A nanobody against a translation initiation inhibitor

A glutamate on one of the target's helices stands out at this site: in the starting model, side chains from two nanobody loops and the framework converge on it. It belongs to a translation initiation inhibitor, and the binder is a nanobody (VHH) whose side chains are swapped one at a time. Every structure here is a prediction and every binding outcome is inferred from those predictions, with nothing measured.

Target sequence: MTDTADHPYSPAKRVGNHIYVSGALSVDRDYQPVASRREALDAALERMTERLATAGGELRHVVKLTYFVTDLTLREEANQQFHNHFSEARPARTFLEVSRLPYGSTVEIDAIAYVGED

Starting nanobody: EVQLVESGGGLVQPGGSLRLSCAASGVTFSRSIMGWFRQAPGKGREFVATHSIRGSDVRTNYADSVKGRFTISRDNAGNSVYLQMNSLRAEDTAVYYCLFILFGSKGFSGISTYWGQGTQVTVSS

Co-folded model of the target and the binder:
Amino acid sequence: MTDTADHPYSPAKRVGNHIYVSGALSVDRDYQPVASRREALDAALERMTERLATAGGELRHVVKLTYFVTDLTLREEANQQFHNHFSEARPARTFLEVSRLPYGSTVEIDAIAYVGED
Amino acid sequence: EVQLVESGGGLVQPGGSLRLSCAASGVTFSRSIMGWFRQAPGKGREFVATHSIRGSDVRTNYADSVKGRFTISRDNAGNSVYLQMNSLRAEDTAVYYCLFILFGSKGFSGISTYWGQGTQVTVSS
């Protein structure tokens, strides 16, 4: 039995108030890559948000993001995405180009979040 | 503006069933996560289940402690979520909170998170 619930890793791991979110790829549920640049950025971020939510986190709790892309020219669109979602309490960010991502994906996003003081 | 209304909580004996409902105000939402968390006295809020829709991409996730006993579903309009809770145990006693995360559809519109006010579930012999 292998589906998204049977990953060899935790999609999100909570240790106390810290949440570590495994890299979320720009794929649909059938692991087919999302081709449009903006749609790929959205797919990865939204999948990361879903994983974060299963550990009790919200976007406002994110303190660090890492964007792995296969095309560095995505940076400007990623900056627009970042501005739209993190206007006040912006997390730290690493953004880098990699040779390949699983399933032919073009974007992967991981995150670290802190859920302290409500 | 968005409001969440939970219902379906109550008192039930161990082994019993309850069905929780949560309705979001307004229109059909084709890109959203709805789900349930719970909080027992003296404990933090704990993940129970989520149902996400992103166009035709539909996913469900469950906490290990409820897999096989709880089923999350949405109505066809996508703005109400249900949690069917079977084989209830004393440790399922908690306030259950509805979660709604709305994704923007274009231009990197923001992601909004909403929580319900909670509904009490008590499992007691």
């Amino acid at each position: 039995m292998t589906d998204t619930a049977d990953h060899p890793y935790s999609p999100a791991k909570r240790v106390g108030n810290h949440i570590y979110v495994s890299g979320a790829l720009s794929v649909d549920r059938d692991y087919q890559p999302v081709a449009s640049r903006r749609e790929a950025l959205d797919a990865a971020l939204e999948r990361m948000t879903e994983r974060l939510a299963t550990a009790g986190g919200e976007l406002r709790h994110v303190v660090k993001l890492t964007y792995f892309v296969t095309d560095l020219t995505l940076r400007e669109e990623a900056n627009q995405q970042f501005h739209n979602h993190f206007s006040e309490a912006r997390p730290a960010r690493t953004f880098l180009e990699v040779s390949r991502l699983p399933y032919g994906s073009t974007v992967e996003i991981d995150a670290i979040a802190y859920v302290g003081e409500d | 503006e968005v409001q969440l209304v939970e219902s379906g909580g109550g008192l039930v004996q161990p082994g019993g069933s309850l069905r929780l409902s949560c309705a979001a105000s307004g229109v059909t939402f084709s890109r959203s996560i709805m789900g349930w968390f719970r909080q027992a006295p003296g404990k933090g809020r704990e993940f129970v289940a989520t149902h996400s829709i992103r166009g035709s991409d539909v996913r469900t996730n469950y906490a290990d402690s409820v897999k096989g006993r709880f089923t999350i579903s949405r109505d066809n309009a996508g703005n109400s979520v249900y949690l069917q809770m079977n084989s209830l145990r004393a440790e399922d006693t908690a306030v259950y909170y509805c979660l709604f995360i709305l994704f923007g559809s274009k231009g990197f519109s923001g992601i909004s998170t909403y929580w319900g006010q909670g509904t009490q579930v008590t499992v007691s012999s």

Residues are numbered sequentially along each chain, not by an antibody scheme. The glutamate is the target's Glu50, which meets the binder's Ile33, Ser52 and Asn61. It shares a helical face with Glu39, Asp42, Glu46 and Arg47. The site also takes in a target loop carrying Val27, Asp28 and Arg29, and a patch around Glu58, Leu59, Asn84 and His85. Every swap is in the binder, and each variant is compared with the reference, the best design up to that point.

Q: What does p.Arg31Leu do in CDR1?

A: It is predicted to be very harmful. The binder's Arg31 lies against the target's Glu46 and forms a salt bridge with it. Leucine keeps some hydrocarbon bulk but has no charge, and the model finds no reliable way to dock this variant. The likely lesson is that this acidic stretch of helix needs a positive partner. The starting design remains the reference.

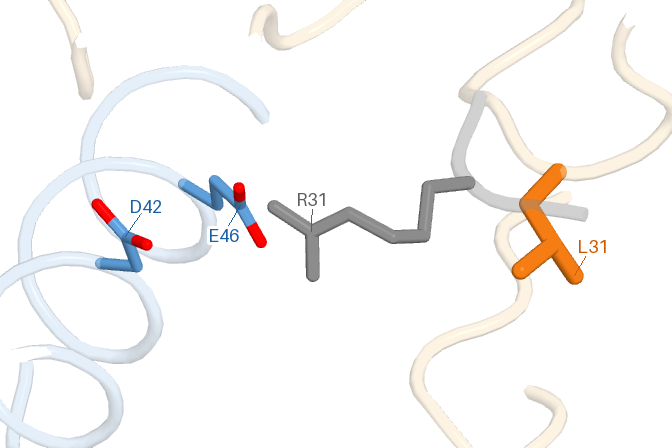
The p.Arg31Leu variant laid onto the earlier pose near target Asp42 and Glu46, with the old side chain gray, the new one orange and target residues blue. The close-ups each come from a single predicted structure, whose polar contacts are dashed; the text counts only contacts that most of the models share.

Q: How does p.Val58Tyr fare in CDR2?

A: It outperforms the reference in silico. The binder's Val58 only grazes the target's Arg29, whereas tyrosine rests against it. An aromatic ring offers a broad surface to arginine's long chain and flat charged tip, which may explain the gain. Next door, the binder's Arg59 also picks up a salt bridge to the target's Glu50, so part of the benefit may be indirect. This swap is carried forward into the new reference.

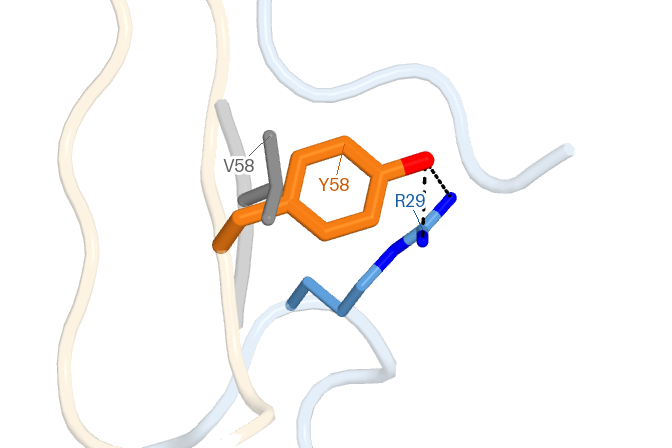
The p.Val58Tyr swap beside target Arg29.

Q: What happens with p.Phe108Glu in CDR3?

A: The swap is predicted to be harmless, though no gain either. The binder's Phe108 leans on the target's Asn84, and glutamate finds no lasting partner in its place. Meanwhile the binder's Gly110 gains a backbone-to-backbone hydrogen bond with Asn84, and its Tyr62 meets the target's Thr2. Either these make up for the loss or the ring contributes little to begin with. The reference keeps Phe108.

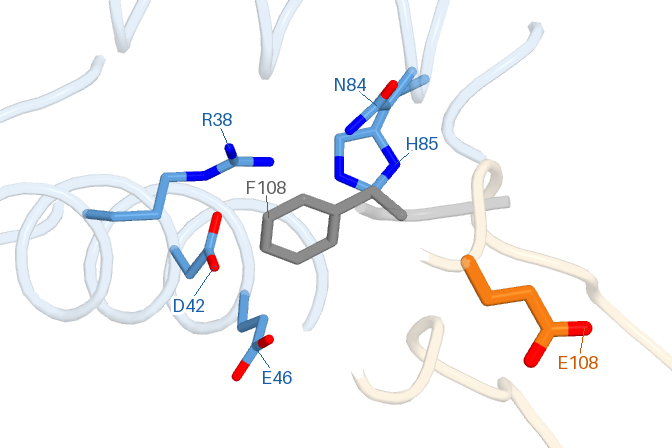
The p.Phe108Glu swap, with target Arg38, Asp42, Glu46, Asn84 and His85.

Q: And p.Gly110Pro, in the same loop?

A: This variant is far less likely to bind, by the model. The binder's Gly110 merely brushes the target's Asn84 and His85, yet with proline there no trustworthy pose emerges. Glycine can adopt backbone angles closed to other residues, while proline restricts the backbone and lacks an amide hydrogen to donate. The damage therefore probably lies in the shape of CDR3. The swap is dropped.

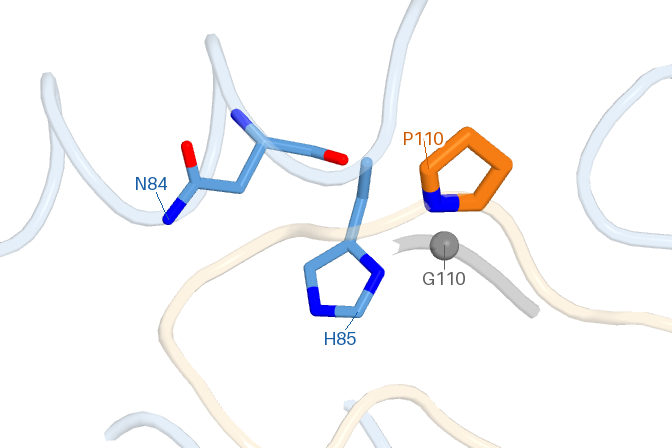
The p.Gly110Pro variant laid onto the earlier pose, near target Asn84 and His85.

Q: What comes of p.Gly107Asn, also in CDR3?

A: In silico it performs on a par with the reference. The binder's Gly107 has no consistent contact, while asparagine sits against the target's Arg38 and Asp42 and hydrogen-bonds to Glu39 and Asp42. The binder's Phe108 also reaches the target's Leu41 and makes a backbone hydrogen bond to Asp42, but the binder's Arg59 loses its bond to the backbone of target Asp28. More contacts need not mean a better design, perhaps because exposed polar groups give up bonds to water to make them. Gly107 stays.

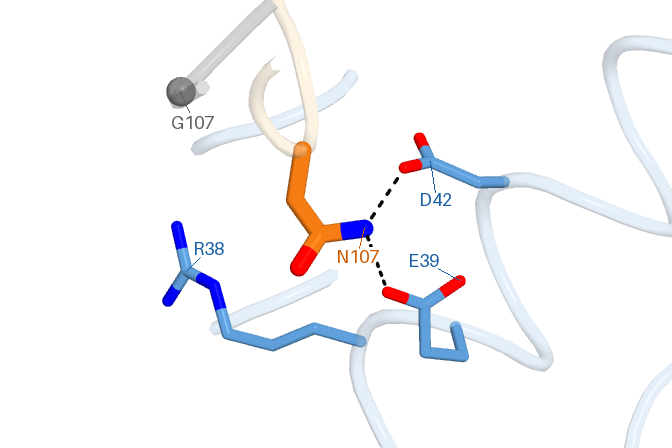
The p.Gly107Asn swap with target Arg38, Glu39 and Asp42, the old binder laid onto the new pose.

Q: What is the effect of p.Ile101Tyr, near the start of CDR3?

A: It is expected to hurt. In the reference, the binder's Ile101 makes only slight contact with the target's Ala53. Tyrosine presses against both Ala53 and Glu58, but the nanobody now docks in a different way. A plausible reading is that the ring is too large for the original arrangement, and its new contacts do not repay the move. Ile101 is retained.

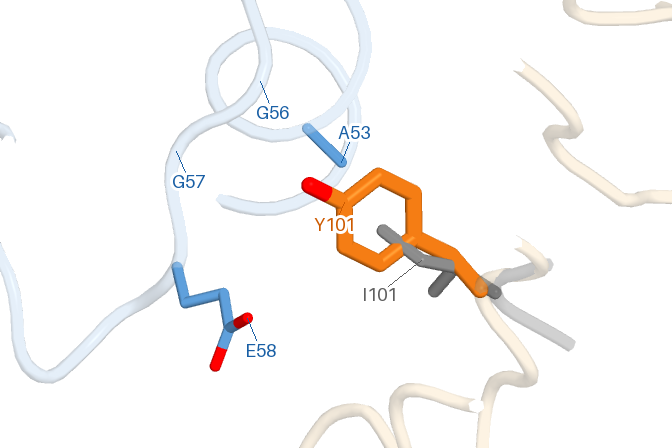
The p.Ile101Tyr swap with target Ala53, Gly56, Gly57 and Glu58, the old binder laid onto the new pose.

Q: Where does p.Arg54Gln in CDR2 leave the design?

A: It underperforms badly in silico. The binder's Arg54 stretches along the target helix, hydrogen-bonding to the backbone of Glu39, lying over Asp42 and Ala43, and forming a salt bridge with Glu46. Glutamine, shorter and neutral, manages just a hydrogen bond to Glu46. The binder's Asp57, Tyr58 and Arg59 also lose contacts with the target's Asp28, Arg29 and Val27 respectively, although its Phe108 gains one with target Leu41. Arginine's charge and reach seem to steady much of CDR2, and the reference is unchanged.

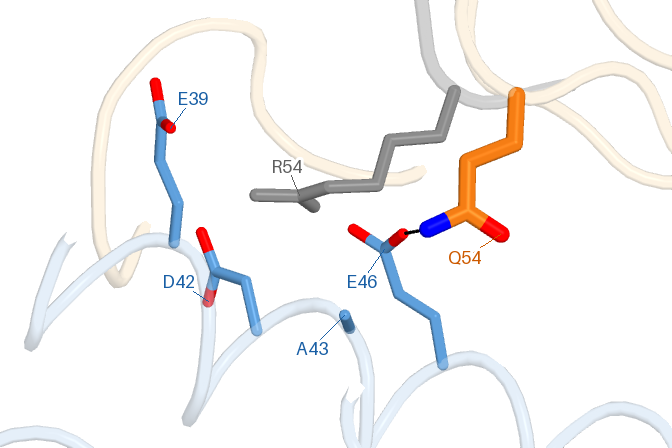
The p.Arg54Gln swap, with target Glu39, Asp42, Ala43 and Glu46.

Q: How does p.Tyr58Asn compare?

A: The model makes this variant less likely to bind. The binder's Tyr58 rests on the target's Arg29, which asparagine hardly reaches, and the binder's Arg59 loses its close contact and salt bridge with target Glu50. This largely reverses what tyrosine brought. With small nonpolar valine and small polar asparagine both falling short, the size or flat face of the ring appears to be what counts. Tyr58 stays.

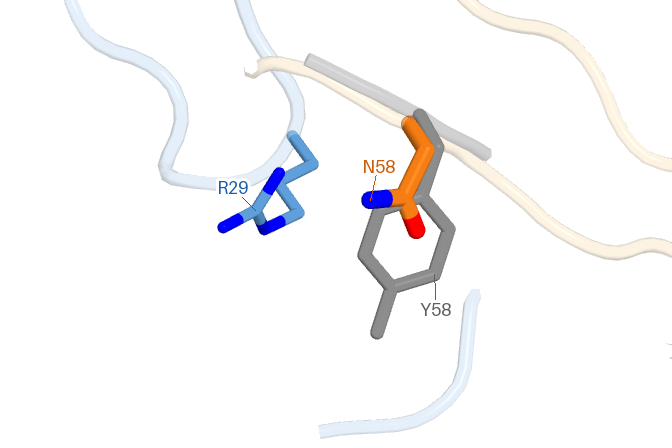
The p.Tyr58Asn swap beside target Arg29.

Q: What about p.Ser52Phe in CDR2?

A: It is predicted to be harmful. The binder's Ser52 hydrogen-bonds to the target's Glu50. Phenylalanine lies against Glu50 and Thr54 but cannot supply that bond, and the pose shifts. The binder's Arg59 loses its hydrogen bonds to the backbone of target Val27 and Asp28, along with its close fit against Glu50. The ring probably crowds a spot suited to a small hydroxyl, and it is not adopted.

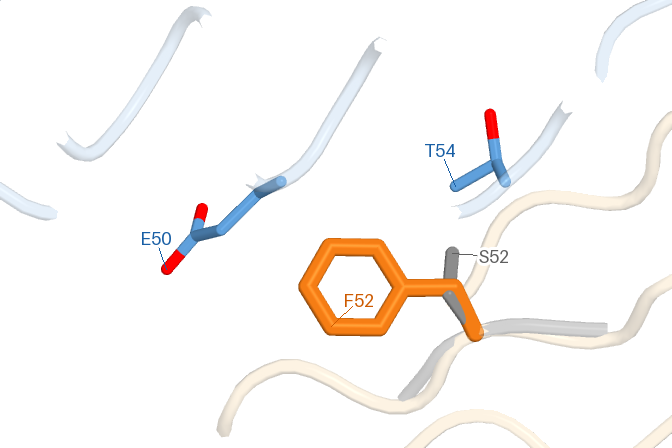
The p.Ser52Phe swap with target Glu50 and Thr54, the old binder laid onto the new pose.

Q: What does the model make of p.Arg54His?

A: The swap is expected to hurt a great deal. Like glutamine, histidine hydrogen-bonds to the target's Glu46 but gives up arginine's salt bridge and its contacts with Glu39, Asp42 and Ala43. The binder's Arg59 also lets go of the backbone of target Val27 and Asp28 and no longer nestles against Glu50. Histidine is shorter than arginine and mostly uncharged at neutral pH. Together the replacements suggest that a hydrogen bond to Glu46 is not enough, though they cannot separate charge from length. Arg54 remains.

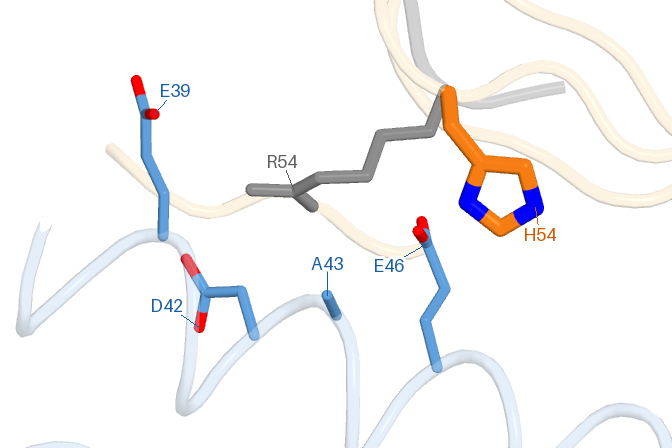
The p.Arg54His swap, with target Glu39, Asp42, Ala43 and Glu46.

Q: How does p.Asp57Ser turn out in CDR2?

A: It underperforms the reference in silico. The binder's Asp57 lies against the target's Asp28 and Arg29 and hydrogen-bonds to the backbone of Arg29. Serine removes the closeness of like charges at Asp28, but keeps only a simple contact with Arg29. The binder's Arg59 also loses its bonds to the backbone of target Val27 and Asp28. Aspartate's hold on this loop apparently outweighs any repulsion, so it is kept.

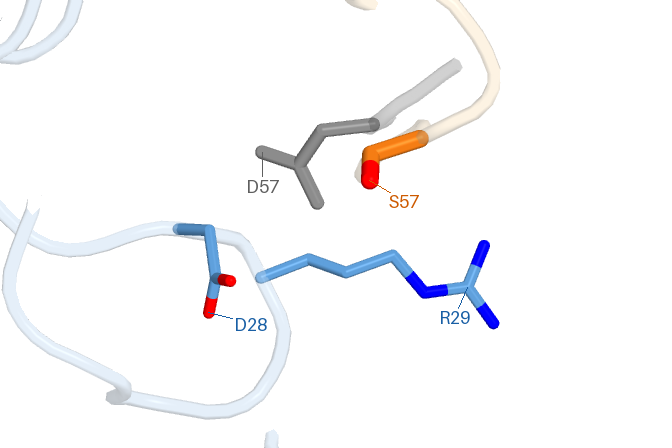
The p.Asp57Ser swap, with target Asp28 and Arg29.

Q: What follows from p.Thr113Tyr, at the far end of CDR3?

A: It is predicted to be helpful. The binder's Thr113 contacts only the target's Glu58. Tyrosine keeps that contact, extends to Leu59 and hydrogen-bonds to the Leu59 backbone. The gain plausibly comes from pairing a ring that can cover nonpolar surface with a hydroxyl that reaches the main chain. This variant, carrying Tyr58 and Tyr113, becomes the reference.

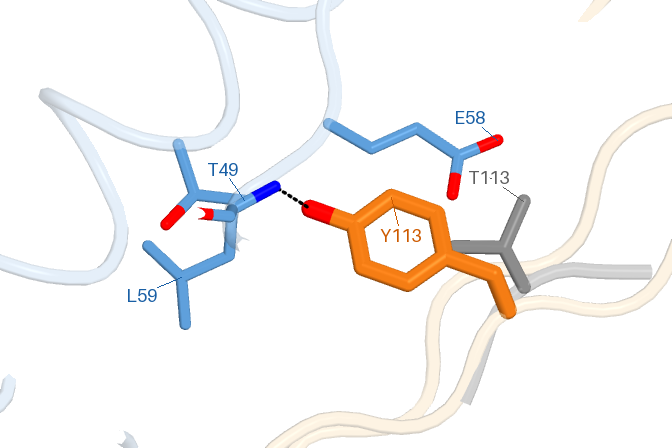
The p.Thr113Tyr swap, with target Thr49, Glu58 and Leu59.

Q: What does p.Gly110Pro do with Tyr113 in place?

A: Once more it is predicted to be very harmful. The glycine's faint contact with the target's Asn84 and His85 gives way to a proline with no stable partner, and the nanobody takes up a different pose. So small a lost contact hardly explains the result, which again points to the loop's backbone. Gly110 is retained.

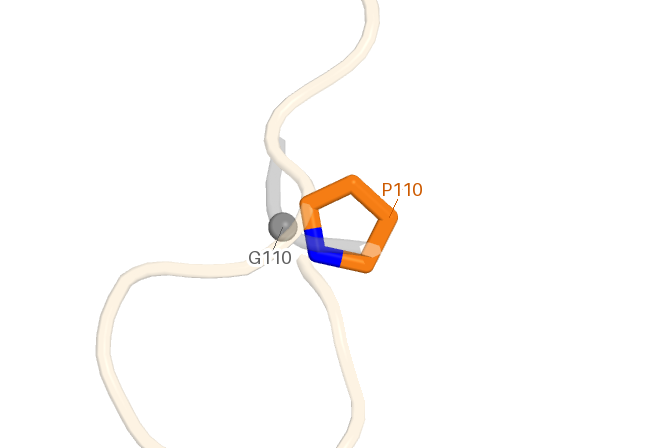
The p.Gly110Pro swap, with the old binder laid onto the new pose and no target residue close enough to draw.

Q: And p.Phe108Glu on this background?

A: It is expected neither to help nor to hurt. In this reference the binder's Phe108 has no persistent contact, and glutamate only skims the target's Asn84. An aromatic and an acidic side chain have now proved interchangeable on both backgrounds in the model, suggesting that the position carries little of the interface. The reference stands.

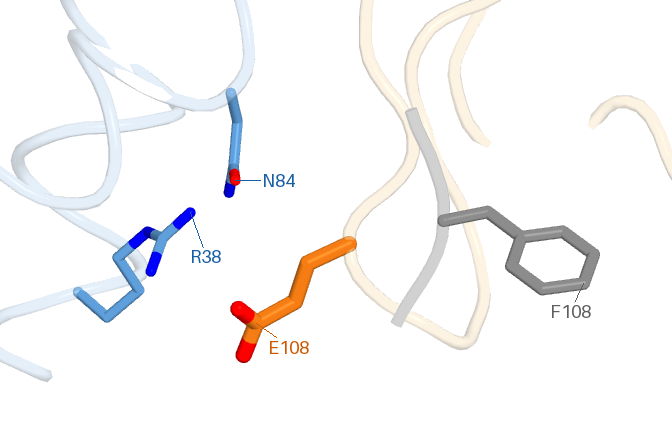
The p.Phe108Glu swap with target Arg38 and Asn84, the old binder laid onto the new pose.

Q: What is the result of p.Ser112Thr in CDR3?

A: The variant is about as likely to bind as the reference, by the model. Neither serine nor threonine engages the target consistently, so the added methyl group has little to act on. The binder's Phe108 gains contact with the target's Arg38 and a backbone hydrogen bond to Asn84, with no evident benefit. The swap is not carried forward.

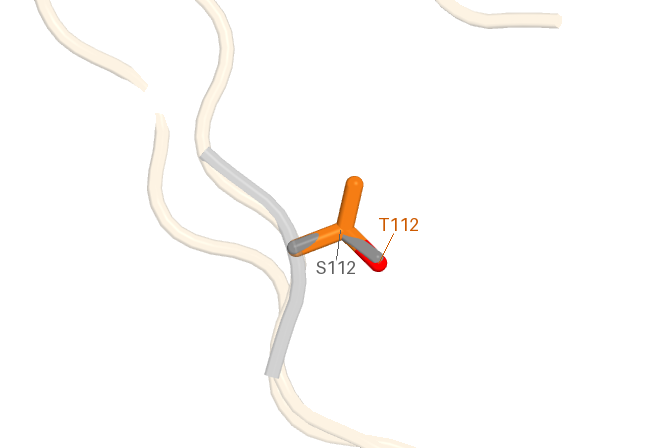
The p.Ser112Thr swap, with no target residue close enough to draw.

Q: How does p.Arg59Pro fare in CDR2?

A: It falls far short of the reference in silico. The binder's Arg59 hydrogen-bonds to the backbone of the target's Val27, lies along Arg47 despite their like charges, and forms a salt bridge with Glu50. Proline does none of this and instead meets the target's Pro11 in a different pose. Losing the link between the target's loop and helix is a likely cause, though proline may also distort the binder's backbone. Arg59 stays.

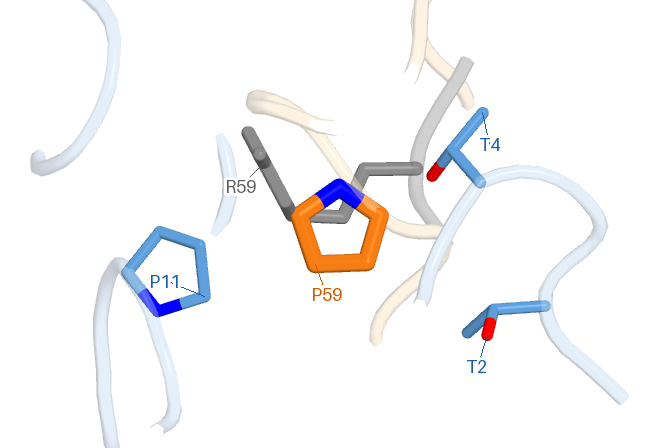
The p.Arg59Pro swap with target Thr2, Thr4 and Pro11, the old binder laid onto the new pose.

The best design overall is p.Val58Tyr/p.Thr113Tyr. It far outperforms the starting nanobody in silico, and its interface is modelled with confidence.

Final nanobody: EVQLVESGGGLVQPGGSLRLSCAASGVTFSRSIMGWFRQAPGKGREFVATHSIRGSDYRTNYADSVKGRFTISRDNAGNSVYLQMNSLRAEDTAVYYCLFILFGSKGFSGISYYWGQGTQVTVSS

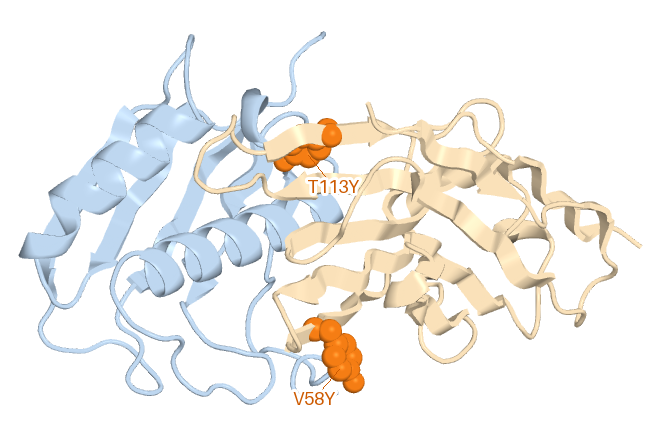
The whole final complex, with the target pale blue, the binder pale orange and the side chains that differ from the start as orange spheres.

So what does this target want? Along its acidic helix, the predictions favor long, positive side chains. In the final model the binder's Arg31 pairs with target Asp42 and Glu46, Arg54 with Glu46, and Arg59 with Glu50. They also favor a small hydrogen-bonding residue at binder position 52, facing Glu50, and aspartate at 57, against the target's Asp28 and Arg29. Tyrosine is preferred at binder position 58, over target Arg29, and at 113, beside target Glu58 and Leu59. The binder's Ile33, Phe47, Asn61, Phe103, Ile111 and Trp115 also contact the target, but no variant tests them.

The predictions argue against neutral replacements for those arginines, bulky rings at binder positions 52 and 101, and proline at 59 or 110. Binder positions 107, 108 and 112 tolerate the swaps tried but gain nothing from them. Added contacts are favored where they extend the existing pose and leave the network of arginines intact.